The target was a bacterial DUF5615 domain-containing protein: MTIKFQADNDLNQIIISAVKRRDAAMDFQTAYASGLHGLSDPEVLAIAARDGCILVTHDLKTMPVHFARFLAEQTSSGVILVPQRLSIGEIVDGLSLIWRASSAEKWQNRIAPLPL

The starting design was a 70-residue minibinder: QSEAERLVEAILNIIITWPKIFGGFDATELIKKLEKIYKEVKKSGGSEDSKKKVKKLLKSLIKSMEEHVQ

Co-folded model of the target and the binder:
Amino acid sequence: MTIKFQADNDLNQIIISAVKRRDAAMDFQTAYASGLHGLSDPEVLAIAARDGCILVTHDLKTMPVHFARFLAEQTSSGVILVPQRLSIGEIVDGLSLIWRASSAEKWQNRIAPLPL
Amino acid sequence: QSEAERLVEAILNIIITWPKIFGGFDATELIKKLEKIYKEVKKSGGSEDSKKKVKKLLKSLIKSMEEHVQ
Repeated sequence: MTIKFQADNDLNQIIISAVKRRDAAMDFQTAYASGLHGLSDPEVLAIAARDGCILVTHDLKTMPVHFARFLAEQTSSGVILVPQRLSIGEIVDGLSLIWRASSAEKWQNRIAPLPL
Repeated sequence: QSEAERLVEAILNIIITWPKIFGGFDATELIKKLEKIYKEVKKSGGSEDSKKKVKKLLKSLIKSMEEHVQ
């Protein structure tokens, strides 16, 4: 199964553009296109899961608890946590590696920080 | 793979990942319970009773995570 990414509201749009420039085949939904503005973490998790997307987020502080709560009732397609200290290049390298080297099935119900 | 097995694996992933994000988190009791429940899940083929035990363990994990970040 091909991996799809969902950007959370706070993910820098430059990351999405850079990922697509490196590999135009990577499916990466923007927060705007998915209507995420003003939605809570549980709602964002639900939209990512509905669309079969790995959620990419800077919310290291609270997303892990929301993720655990979500798993009590629903299946997630995965969550990637991006520390603010990472450069755009490091983030793009990590996301490109995940896309090339793994599958959507491997990410089901998984949460992990970058760098891998 | 049953839903119960997938949830056991997800709980383990959270337990392993949590220290990478926040530092120390004593999961010793949770890991012991997880091992016992995993054996029950495997033997039962993911029965509703075993799935309920997994969900109860997940709720305990959530409570510990909430207390840790306070």

The site combined a target helix (P64 to E73), strand residues L81 and R110 to P113, and loop residues L60, K61 and N109. The binder faced it with helices 1 and 3 and the loop residue F22. Structures and effects on binding alike came from computation, not experiment. Each step edited the baseline, the best design so far, and its edits were discarded unless described as kept.

## Step 1: I21V, I62V, M65I

The combination of I21V, I62V and M65I brought a large predicted loss in complex formation. In helix 1, V21 still met target L60 but no longer reached L81. In helix 3, V62 preserved the contacts with target A68 and R69, while I65 retained target V65 but gave up P64 and A68. Shorter reach probably thinned the nonpolar packing, though no edit could be blamed alone.

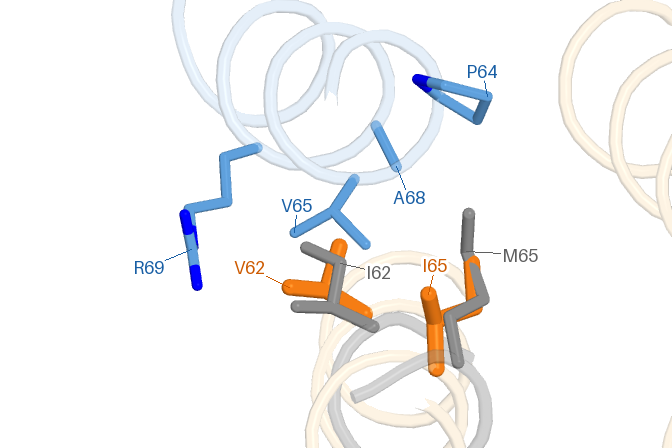
I62V and M65I beside target P64, V65, A68 and R69, with old side chains gray, new ones orange and target residues blue. Only one of the repeated predictions is pictured each time, with dashes for its possible hydrogen bonds; the discussion ignores those that don't recur across predictions.

## Step 2: L58V

The binder was altered by L58V, and its predicted grip loosened. Leucine in helix 3 had rested against target L71 and A72, whereas valine only grazed A68 and A72. Contacts gained elsewhere apparently did not repay the shortening.

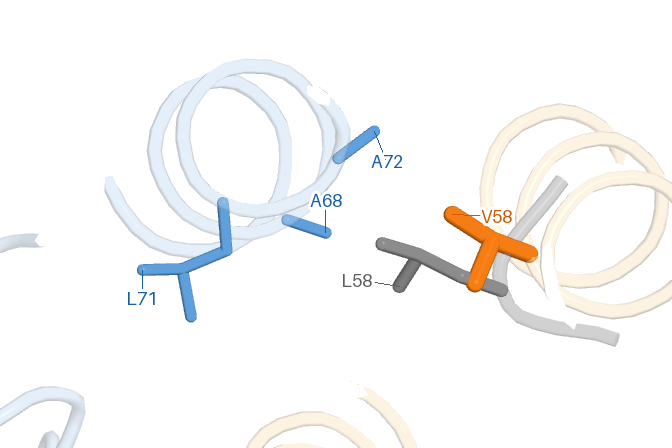
L58V with target A68, L71 and A72.

## Step 3: I62L

Relative to the baseline, I62L made the modelled interaction weaker. The side chain stayed against target R69 but exchanged A68 for V65. Since the two residues are isomers, the position of the branch probably mattered to the fit.

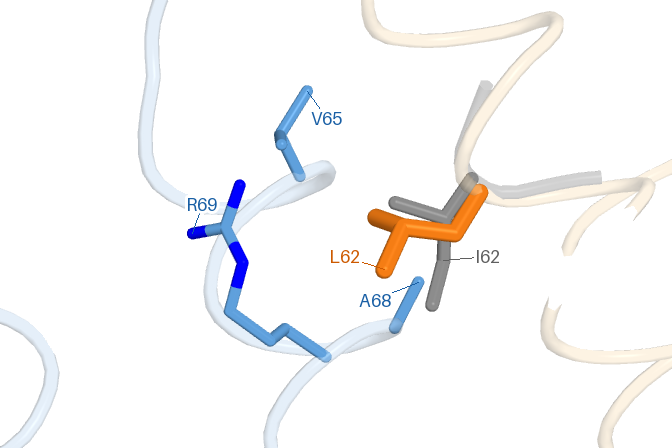
I62L with target V65, A68 and R69.

## Step 4: I21E, I62N, E66D

Together, I21E, I62N and E66D caused a large computed loss, and the binder could not be placed reliably. Polar groups replaced isoleucines that had covered target L60, L81, A68 and R69, and the acid that had paired with R69 was shortened. Any of these changes could have contributed.

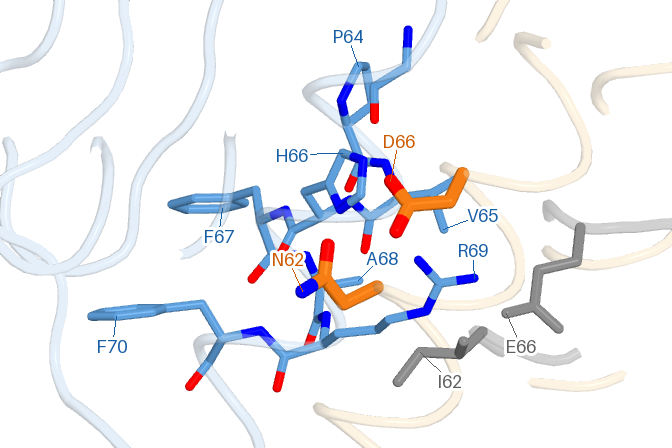
I62N and E66D, laid onto the earlier design's pose, beside target T62 and P64 to F70.

## Step 5: A10L

With A10L, the predicted hold on the target slackened greatly. Alanine in helix 1 had lain against target N109; leucine reached F67 and L71 instead. Binder I14 and L58 lost their respective contacts with those same residues, suggesting that the newcomer displaced its neighbours.

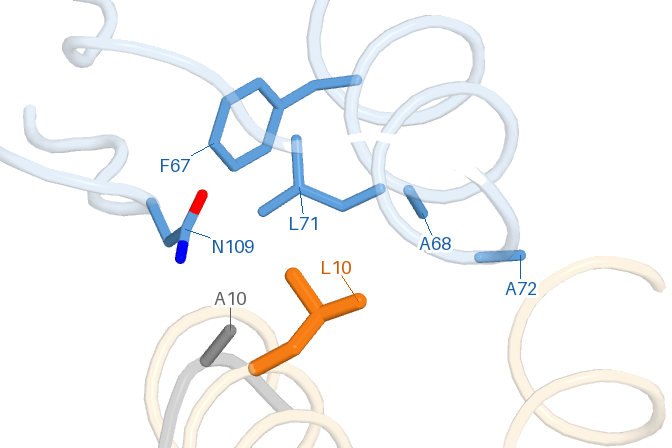
A10L with target F67, A68, L71, A72 and N109.

## Step 6: W18F, L58N, V69I

Against the baseline, W18F, L58N and V69I made the computed interaction far weaker. F18 held target P64 but traded V65 for L81 and I111. N58 replaced nonpolar packing with a hydrogen bond to the target's A68 backbone, and I69 only brushed target K61, T62 and V65. Binder I21 lost target L60 and L81, and binder T17 lost its hydrogen bond to I111. This disturbance of helix 1 may have been the cost, but its source was not isolated.

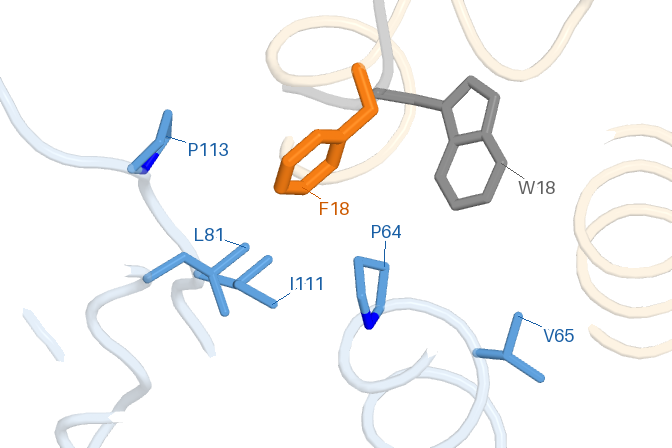
W18F with target P64, V65, L81, I111 and P113.

## Step 7: L7F

L7F led to a large predicted loss in binding. Leucine in helix 1 had only skimmed target L71, and the ring did little more against L71 and A72. The contacts did not explain so large an effect.

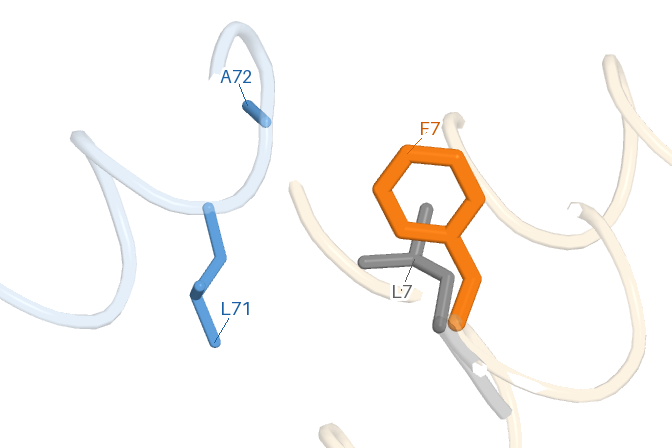
L7F with target L71 and A72.

## Step 8: A10T

The binder received A10T, and its modelled grip loosened. Threonine met target L71 instead of N109. Binder R6 gained contacts, but binder I14, W18 and L58 lost target F67, V65 and L71, respectively. Even modest added bulk seemed to unsettle the surrounding packing.

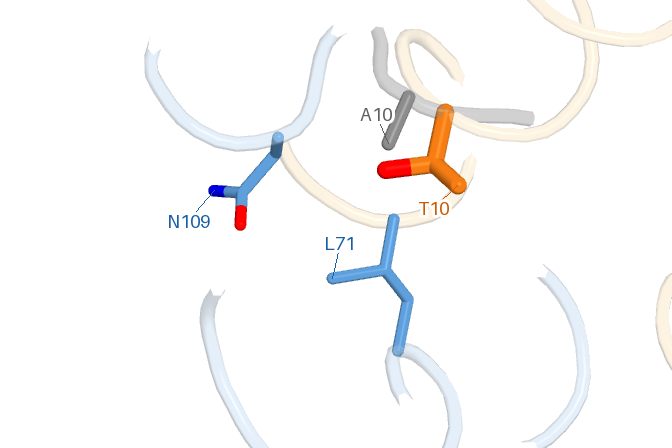
A10T with target L71 and N109.

## Step 9: E3A

Compared with the baseline, E3A made the predicted interaction stronger, and it was kept. Neither residue had a lasting target contact, although binder L58 now also touched target A68. Alanine favors helices and removes a charge, so an indirect effect was plausible, but the contacts left the cause open.

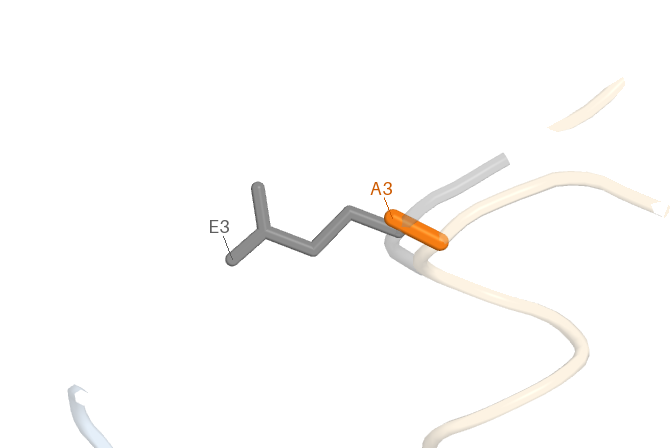
E3A, with no target residue close enough to be drawn.

## Step 10: I14F, K20Q, L58Y

I14F, K20Q and L58Y together produced a large computed loss. F14 added target I111 to its contacts with F67 and A68, Q20 settled closer against target P113, and Y58 hydrogen-bonded to the target's A68 backbone while leaving L71. However, the binder shifted, its T17 parting from target I111 and its W18 from P64. The larger rings may have forced that movement.

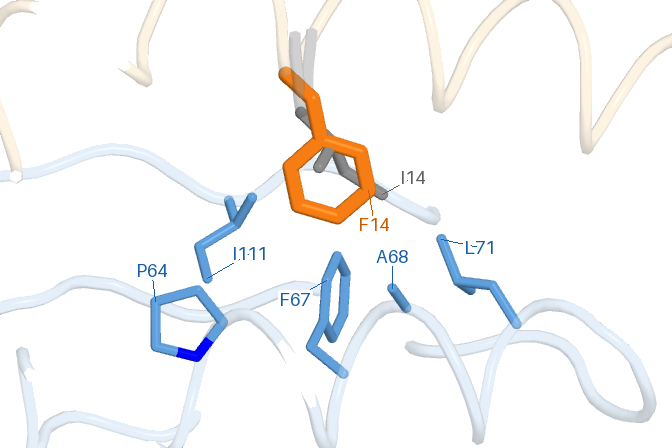
I14F with target P64, F67, A68, L71 and I111.

## Step 11: R6M, I14P, I21K

After R6M, I14P and I21K, the predicted grip was far looser, with no dependable binding arrangement. Binder R6 had only grazed target Q108, but I14 and I21 had covered nonpolar surfaces. Proline tends to break a helix and lysine is costly to bury, making these the likelier causes.

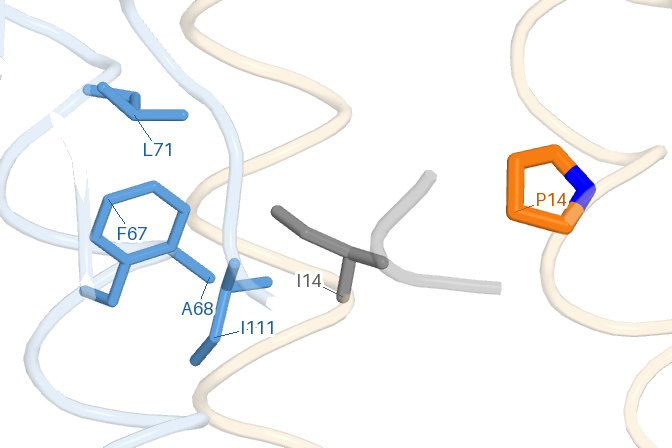
I14P, laid onto the earlier design's pose, beside target F67, A68, L71 and I111.

## Step 12: F22H

Relative to the baseline, F22H strengthened the modelled interaction, and it joined E3A. Histidine preserved the loop's contact with target K61 and added a hydrogen bond to the backbone of target L60. Binder V69 also came against K61. A ring able to both pack and hydrogen-bond appeared to suit this exposed backbone.

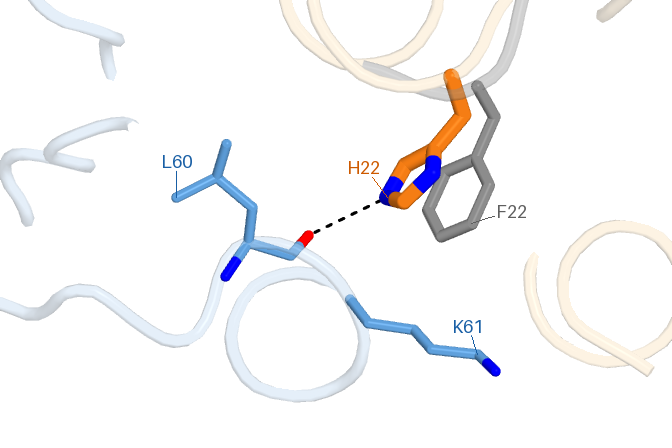
F22H with target L60 and K61.

## Step 13: A10V, I14W, W18Y

The set A10V, I14W and W18Y gave a large predicted loss and left the binder's placement uncertain. These successive turns of helix 1 had faced target L71 and N109, F67 and A68, and P64 and V65. Crowding at positions 10 and 14 was a reasonable but untested explanation.

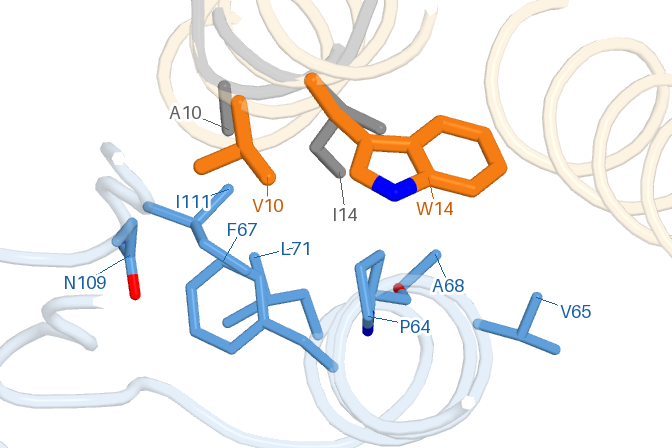
I14W and A10V with target P64, V65, F67, A68, L71, N109 and I111.

## Step 14: I21T

The binder was changed by I21T, and its computed hold weakened. Threonine touched target L60 but not L81. Binder H22 moved its backbone hydrogen bond from target L60 to K61, and a salt bridge between binder K55 and target E73 disappeared. A smaller, more polar side chain probably served this nonpolar patch less well.

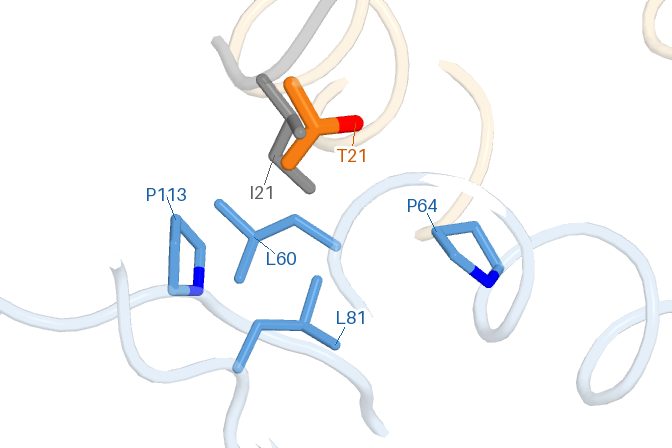
I21T with target L60, P64, L81 and P113.

## Step 15: A10G, I21A, M65Y

Against the baseline, A10G, I21A and M65Y made the predicted interaction far weaker, and no trustworthy complex emerged. Glycine could have destabilized helix 1, alanine offered little to target L60 and L81, and tyrosine was bulkier than the methionine fitted against target P64, V65 and A68. Their effects could not be separated.

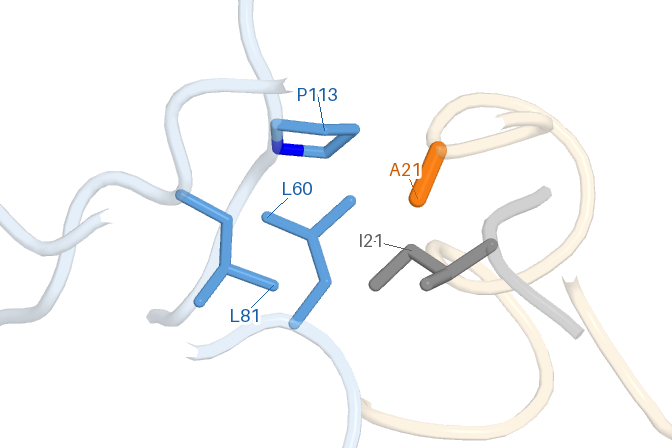
I21A with target L60, L81 and P113.

## Step 16: W18M, L58V, E66Y

W18M, L58V and E66Y resulted in a large computed loss, again without a reliable placement. The edits removed the ring against target P64 and V65, repeated the shortening of step 2, and eliminated the charge paired with target R69. These costs may have accumulated.

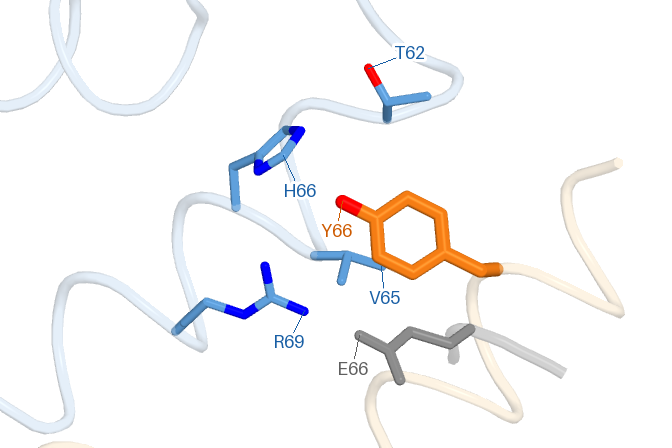
E66Y with target T62, V65, H66 and R69.

## Step 17: L7Y

With L7Y, the predicted grip loosened sharply. Leucine by now sat against target L71, whereas tyrosine only brushed L71 and A72. Helix 3 also lost contacts, including the bridge from binder K55 to target E73. As phenylalanine had also fared poorly, aromatic bulk seemed ill suited here.

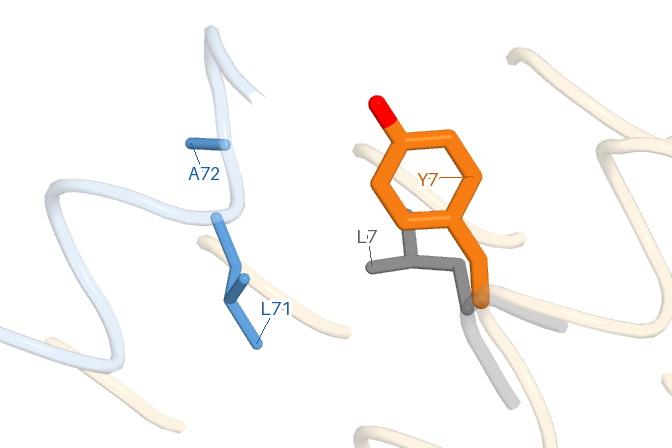
L7Y with target L71 and A72.

## Step 18: A10E

Relative to the baseline, A10E made the modelled interaction far weaker. Where alanine had lightly touched target L71 and N109, glutamate pressed against N109 and hydrogen-bonded to it. Yet binder K55 lost target E73, and binder L58 lost A68. Like leucine and threonine, it apparently disrupted more than it added.

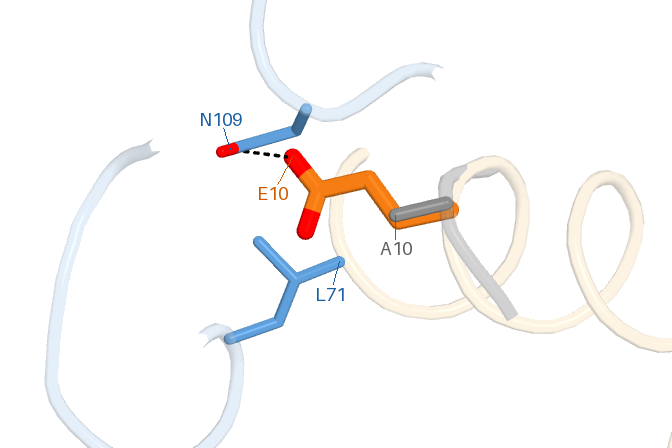
A10E with target L71 and N109.

## Step 19: W18F, E48K, L58N

W18F, E48K and L58N brought a predicted gain in complex formation, and all were kept. F18 retained target P64 but not V65. N58 exchanged its packing for a hydrogen bond to the target's A68 backbone, and position 48 in helix 3 remained without a steady contact. Binder L7 gained target A72, while binder I21 traded L81 for P113.

W18F and L58N had also featured in the large predicted loss of step 6, but with V69I and without E3A, F22H or E48K. This time binder T17 kept its hydrogen bond and I21 stayed on target L60. Context evidently mattered, and no single edit could take the credit.

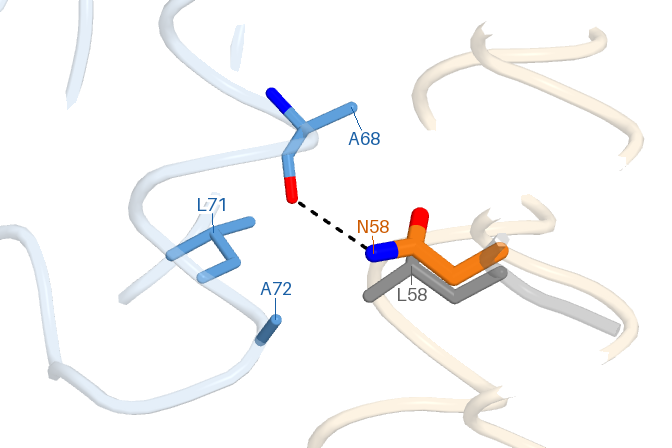
L58N with target A68, L71 and A72.

## The resulting design

The best design carried E3A, W18F, F22H, E48K and L58N. Its interface was modelled with confidence, and its predicted binding far exceeded that of the start.

Its sequence was: QSAAERLVEAILNIIITFPKIHGGFDATELIKKLEKIYKEVKKSGGSKDSKKKVKKLNKSLIKSMEEHVQ

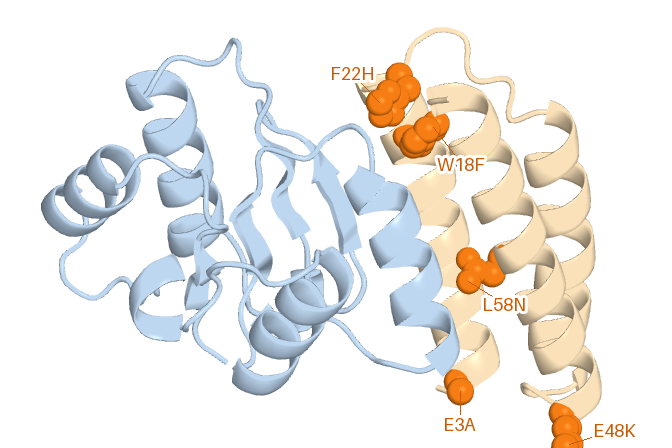
The whole final complex, with the target pale blue, the binder pale orange and side chains that differ from the start as orange spheres.

## What the predictions favored

The predictions favored closely fitted nonpolar side chains on the binder: L7 against target L71 and A72, I14 against F67 and A68, I21 against L60 and P113, I62 against A68 and R69, and M65 against P64 and V65. The best designs held a ring at position 18 against target P64. Support for I14, M65 and that ring came only from combined edits.

Polar groups complemented this packing. Binder N13, T17, H22 and N58 hydrogen-bonded to the target backbone, while binder K55 and E66 paired with target E73 and R69. Of these, only H22 was tested alone. The predictions also preferred alanine to glutamate at position 3, away from the target.

They disfavored enlarging binder A10, placing aromatics at position 7, making position 21 smaller or polar, and using valine at 58 or leucine at 62. A new contact tended to be a poor bargain when established ones were lost around it.